Designing a nanobody against a TlpA family protein disulfide reductase

A tyrosine on a helix stands out at this site on the target, a TlpA family protein disulfide reductase. Phenylalanines lie close by, and the neighboring loops mix aromatic and charged side chains.

Target sequence: MELSAQNLHSYKLITTKNDTLSRANLEEKIVLLNFWFIGCYPCMKEIPELNKIALSYKDRIMFIAISKDNSKEQINYFIKKFPFLFTQVLPNEELSKSLEITLYPTNILFNKDGKVVFKAEGYTENNLDSLKREIEKLIK

Starting nanobody: EVQLVESGGGVVQPGGSLRLSCVASRIYSIRGAMAWYRQTPGNQRDWLATILRDDVTLYADSVKGRFTVSRDNAKNTVYLQMNSLRPEDTALYYCRDDQNGYWGQGTLVTVSS

All structures and effects on binding described here are computed, not measured. Each step mutates the incumbent, the best nanobody so far.

At the start, binder CDR2 residues Leu52, Val56 and Leu58 cover target Met44, Phe78, Lys81 and Phe82. Binder Arg53 rests on target Tyr41, and Arg96 of CDR3 forms a salt bridge with target Asp69.

The first step, Leu52Phe + Val56Met + Tyr59Thr, is predicted to be harmful. The variant cannot be placed reliably on the target. Its larger side chains at 52 and 56 may crowd target Phe82, which both original residues touch.

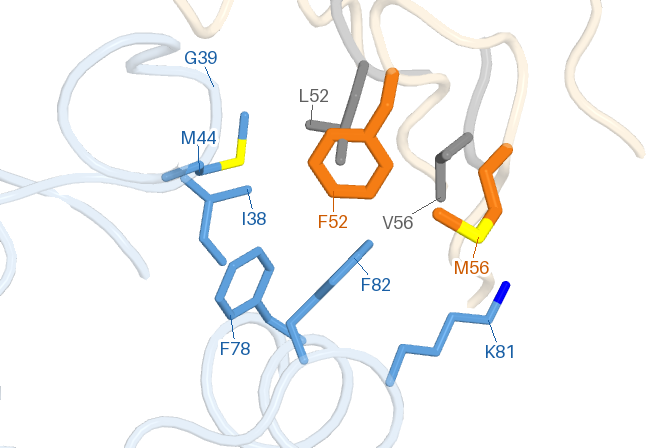
Leu52Phe + Val56Met near target Met44, Lys81 and Phe82, with old side chains gray, new ones orange and target residues blue. Only one of the repeated predictions is pictured each time, with dashes for its possible hydrogen bonds; the description keeps to bonds found in a majority of the models.

Arg53Ser + Val56Leu + Arg96Ile is disfavored by the calculation, and its position on the target is uncertain. Serine probably covers less of target Tyr41 than arginine does, and isoleucine cannot form the salt bridge to target Asp69.

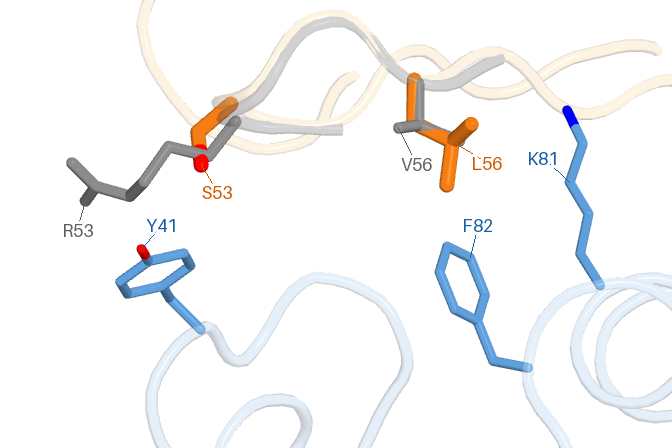
Arg53Ser + Val56Leu, laid onto the earlier pose, near target Tyr41, Lys81 and Phe82.

Leu58Met + Gly101Lys is strongly favored and becomes the incumbent. Where Leu58 lies against target Phe78 and Lys81, the longer, flexible methionine reaches the hydrophobic group of Ile38, Tyr77 and Phe78. In CDR3, Gly101 has no lasting contact, whereas lysine lies along target Phe37 and Lys68 and forms a salt bridge with Asp69. Either gain, or both, may outweigh binder Asp61 losing its packing and side-chain hydrogen bond to target Tyr77.

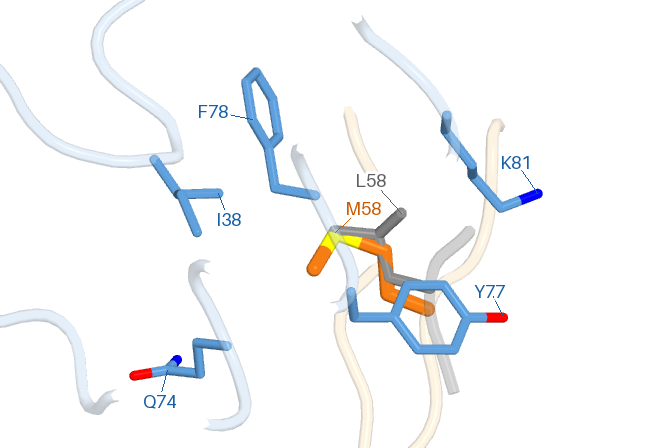
Leu58Met near target Ile38, Tyr77, Phe78 and Lys81.

The calculation strongly disfavors Arg53Ser + Met58Gly and finds no convincing arrangement of the complex. Both mutations shorten side chains, presumably uncovering target Tyr41 and the Ile38, Tyr77 and Phe78 patch.

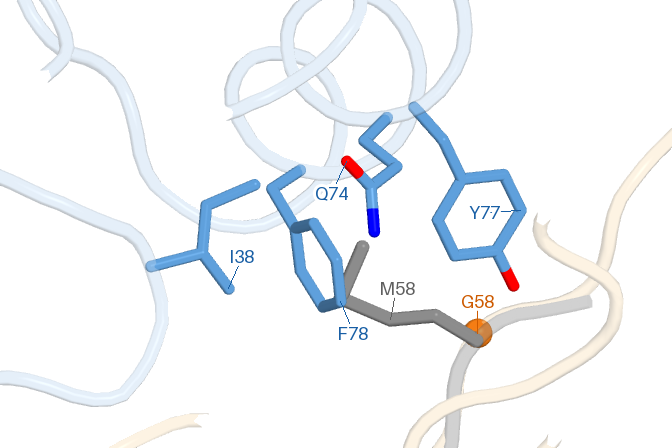
Met58Gly near target Ile38, Tyr77 and Phe78.

Leu52Glu + Tyr59Phe is predicted to be very harmful, and the binding mode is unresolved. Binder Tyr59 only grazes target Tyr77, so the likelier cause is a charge replacing the leucine against target Phe82.

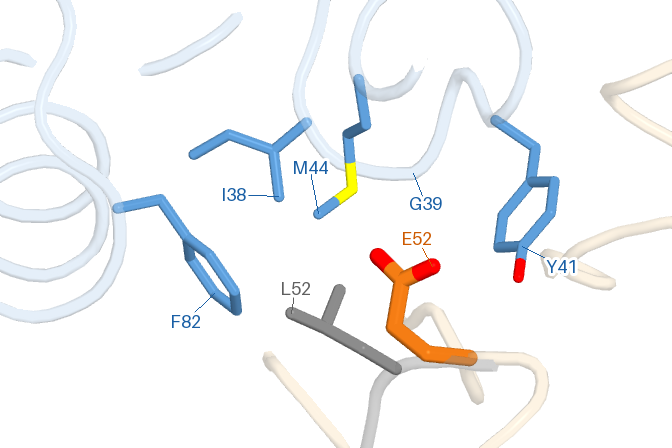
Leu52Glu near target Ile38, Met44 and Phe82.

With Leu52Trp + Arg53Trp, the prediction is much worse and offers no dependable pose. The bulky rings may not fit where leucine meets target Phe82 and arginine meets target Tyr41.

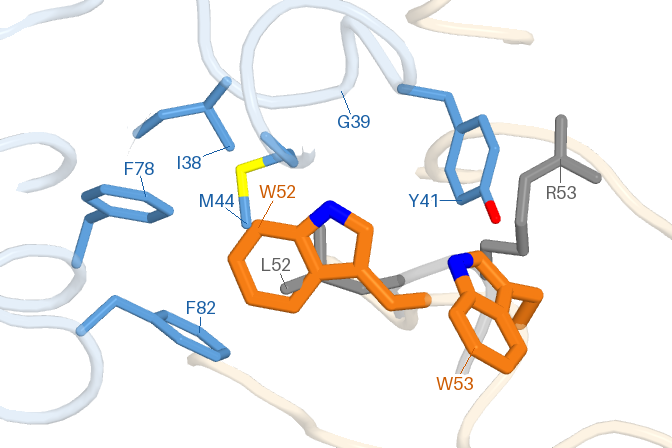
Leu52Trp + Arg53Trp near target Tyr41, Phe78 and Phe82.

Ile30Val + Val56Phe + Asp98Glu is predicted to be helpful and is carried forward. Phe56 keeps valine's contacts with target Lys81 and Phe82 and adds Tyr77, while binder Leu52 now meets target Phe78. This aromatic packing is the likeliest benefit, since position 30 stays out of steady contact. Asp98 only brushes the target, and the longer Glu98 brings its negative charge near that of target Asp69.

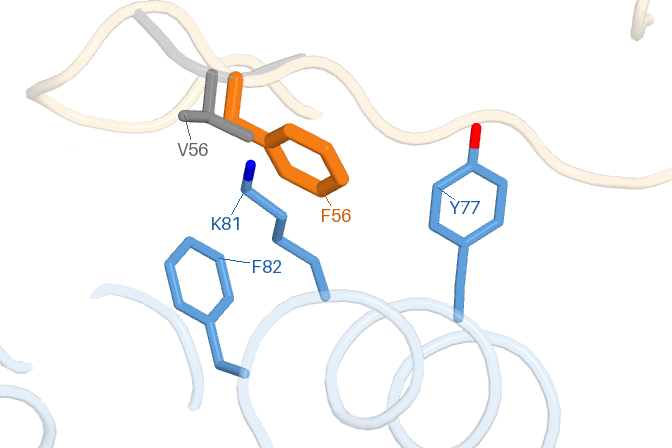
Val56Phe near target Tyr77, Lys81 and Phe82.

The next step, Leu52Phe + Met58Gly, is strongly disfavored and yields no trustworthy complex. Glycine removes the side chain spanning target Ile38, Gln74, Tyr77 and Phe78, and a ring at 52, beside Phe78, apparently cannot compensate.

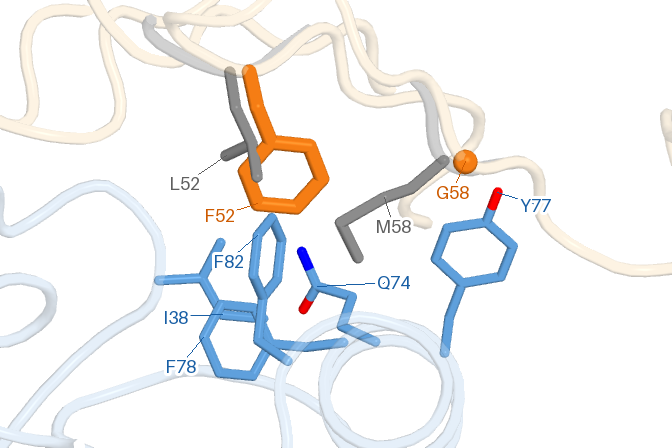
Leu52Phe + Met58Gly near target Ile38, Tyr77 and Phe78.

Met58Ile + Tyr59Val + Arg96Trp is predicted to do considerable harm. The shorter, branched Ile58 keeps target Tyr77 and Phe78 but misses Ile38 and Gln74. Trp96 trades the salt bridge to target Asp69 for a faint contact, and position 59 remains peripheral. Binder Phe56 also leaves target Tyr77, and new contacts to that tyrosine from binder Trp47 and Asp61 seem not to repay these losses.

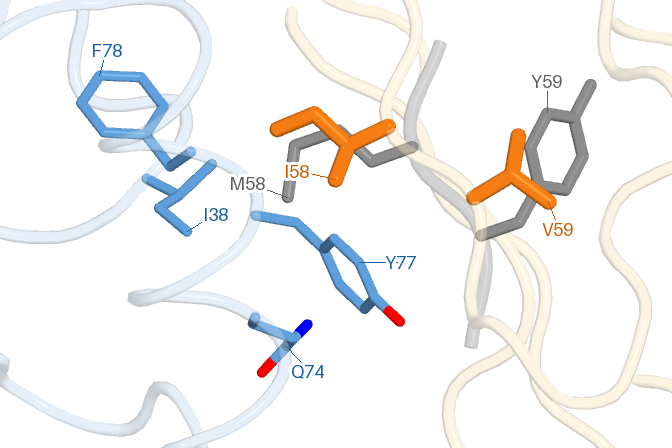
Met58Ile + Tyr59Val near target Ile38, Gln74, Tyr77 and Phe78.

Phe56Tyr + Lys101Leu is heavily disfavored, with no reliable placement. Leucine cannot pair with target Asp69 as lysine does, and the added hydroxyl at 56 may also fit poorly among target Tyr77, Lys81 and Phe82.

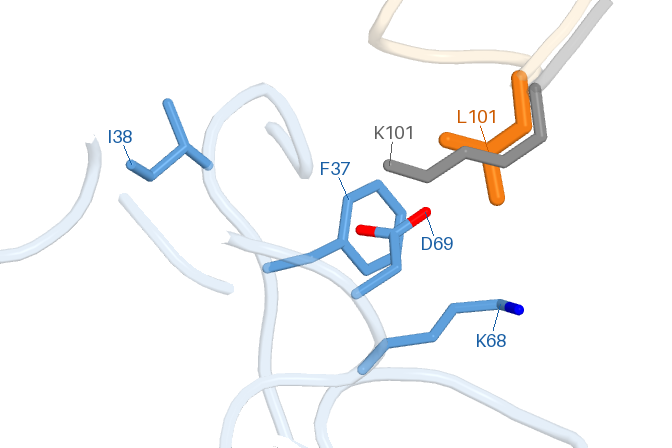
Lys101Leu near target Phe37, Lys68 and Asp69.

The calculation rates Ala33Val + Leu52Trp + Asp54Ser as very harmful. The nanobody docks differently, with Trp52 spreading beyond leucine's partner, target Phe78, onto Ile38, Gln74 and Tyr77. Position 33 loses target Gly39, and the light contact at 54 shifts from target Phe82 to Ile38 and Gly39. The added bulk may force this rearrangement.

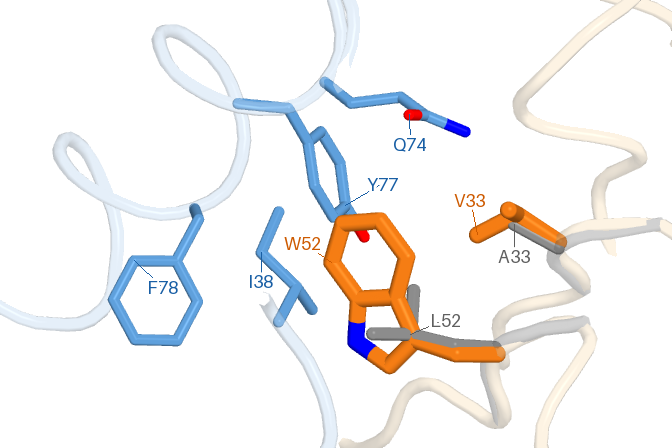
Leu52Trp + Ala33Val, with the old binder laid onto the new pose, near target Ile38, Gln74, Tyr77 and Phe78.

Tyr28Ile + Arg31Ser + Tyr59Met is favored and gives a new incumbent. Positions 28 and 31 have no lasting target contact before or after, and 59 still only grazes target Tyr77, so their own contacts do not explain the gain. It may be indirect: target Tyr41 gains packing from binder Ala33 and Gln99 and a backbone hydrogen bond with binder Arg53.

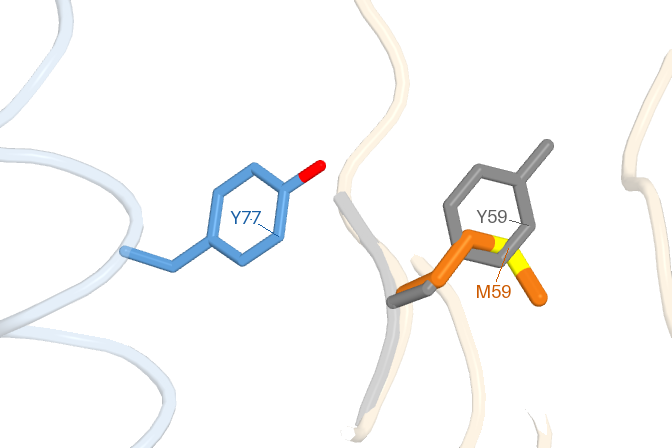
Tyr59Met near target Tyr77.

Leu52Thr + Arg53Tyr + Glu98Ser is predicted to be very harmful, and the pose is in doubt. Serine removes a like charge near target Asp69, but any relief may be outweighed by disturbing the contacts of 52 and 53 with target Phe78 and Tyr41.

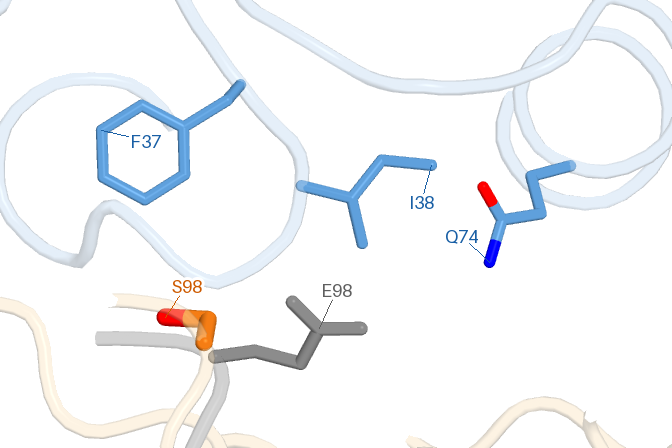
Glu98Ser near target Phe37, Ile38 and Gln74.

Phe56Val + Met59Tyr + Lys101Gly, which restores starting residues, is strongly disfavored. Valine falls short of target Tyr77, and glycine gives up target Phe37, Lys68 and the Asp69 salt bridge. Position 59 stays marginal, while target Tyr41 loses its packing with binder Ala33 and its hydrogen bond with binder Arg53.

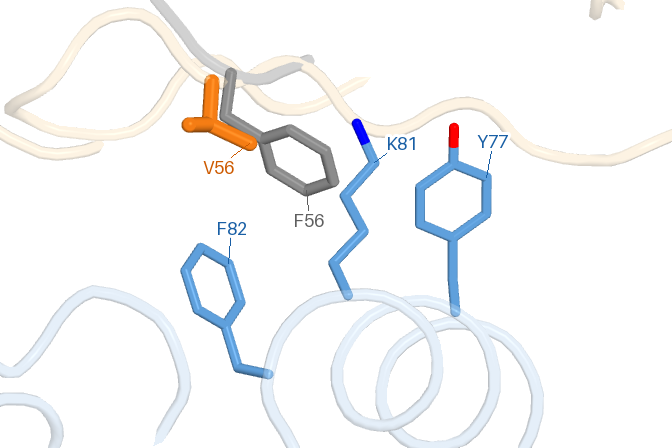
Phe56Val near target Tyr77, Lys81 and Phe82.

For Phe56Val + Met58Leu, the predicted harm is large. Position 56 loses target Tyr77, and 58 exchanges target Ile38 and Gln74 for Lys81. Binder Gln99 and Lys101 also lose some packing. New hydrogen bonds from binder Thr57 and Asp61 do not rescue the variant, which suggests that broad packing matters more here.

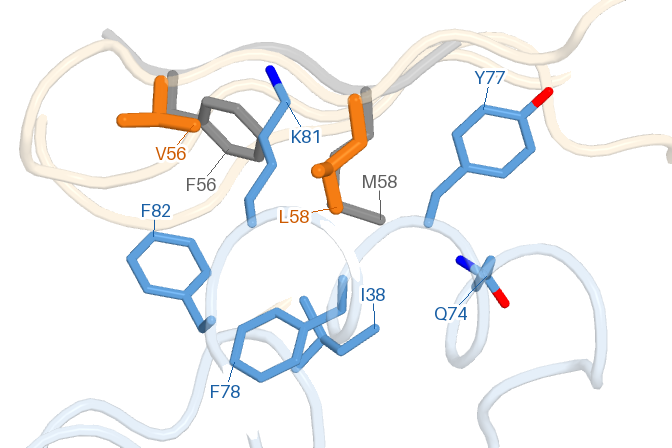
Met58Leu + Phe56Val near target Ile38, Tyr77, Phe78 and Lys81.

Gly32Gln + Ala33Leu + Arg53Lys is strongly disfavored by the calculation, which settles on no credible pose. The small CDR1 residues lie near target Gly39 and Tyr41, where larger ones may clash, and lysine may cover Tyr41 less well than arginine's flat guanidinium group.

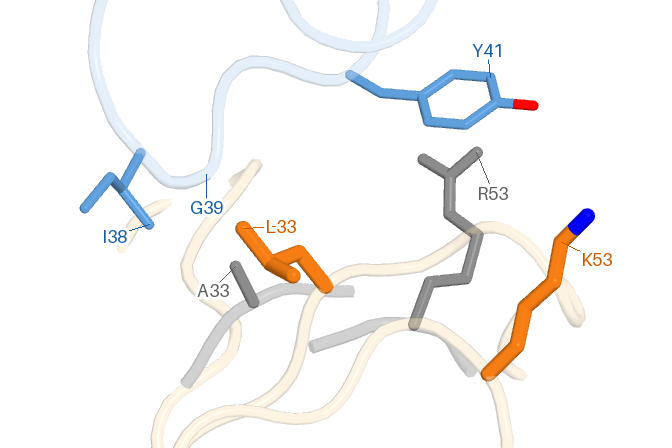
Ala33Leu + Arg53Lys near target Ile38, Gly39 and Tyr41.

The best design overall carries Tyr28Ile + Ile30Val + Arg31Ser + Val56Phe + Leu58Met + Tyr59Met + Asp98Glu + Gly101Lys. The calculation strongly favors it over the start and models its interface with confidence.

Final sequence: EVQLVESGGGVVQPGGSLRLSCVASRIISVSGAMAWYRQTPGNQRDWLATILRDDFTMMADSVKGRFTVSRDNAKNTVYLQMNSLRPEDTALYYCRDEQNKYWGQGTLVTVSS

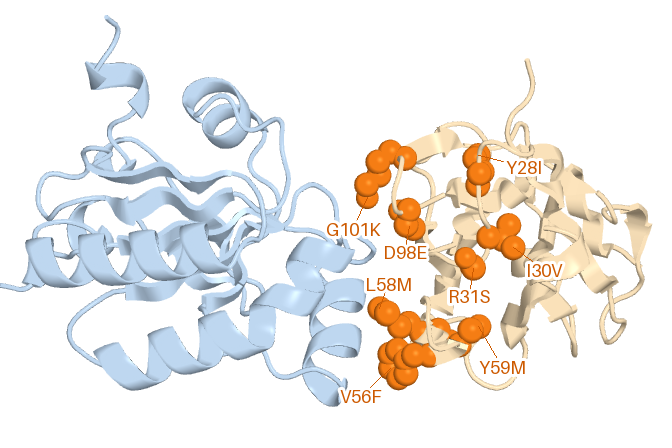
The final complex, with the target pale blue, the binder pale orange and side chains that differ from the start as orange spheres.

Because every step combines mutations, the role of each position is an inference. The predictions favor broad hydrophobic coverage of target Ile38, Tyr77, Phe78 and Phe82, supplied by phenylalanine at binder position 56, flexible methionine at 58 and medium-sized leucine at 52. They also favor long, positive side chains, Arg96 and Lys101, facing target Asp69, and a small Ala33 with Arg53 and Gln99 around target Tyr41. They disfavor combinations that shorten 56 or 58, remove the charge at 96 or 101, enlarge 33, replace Arg53, or put an aromatic or polar residue at 52.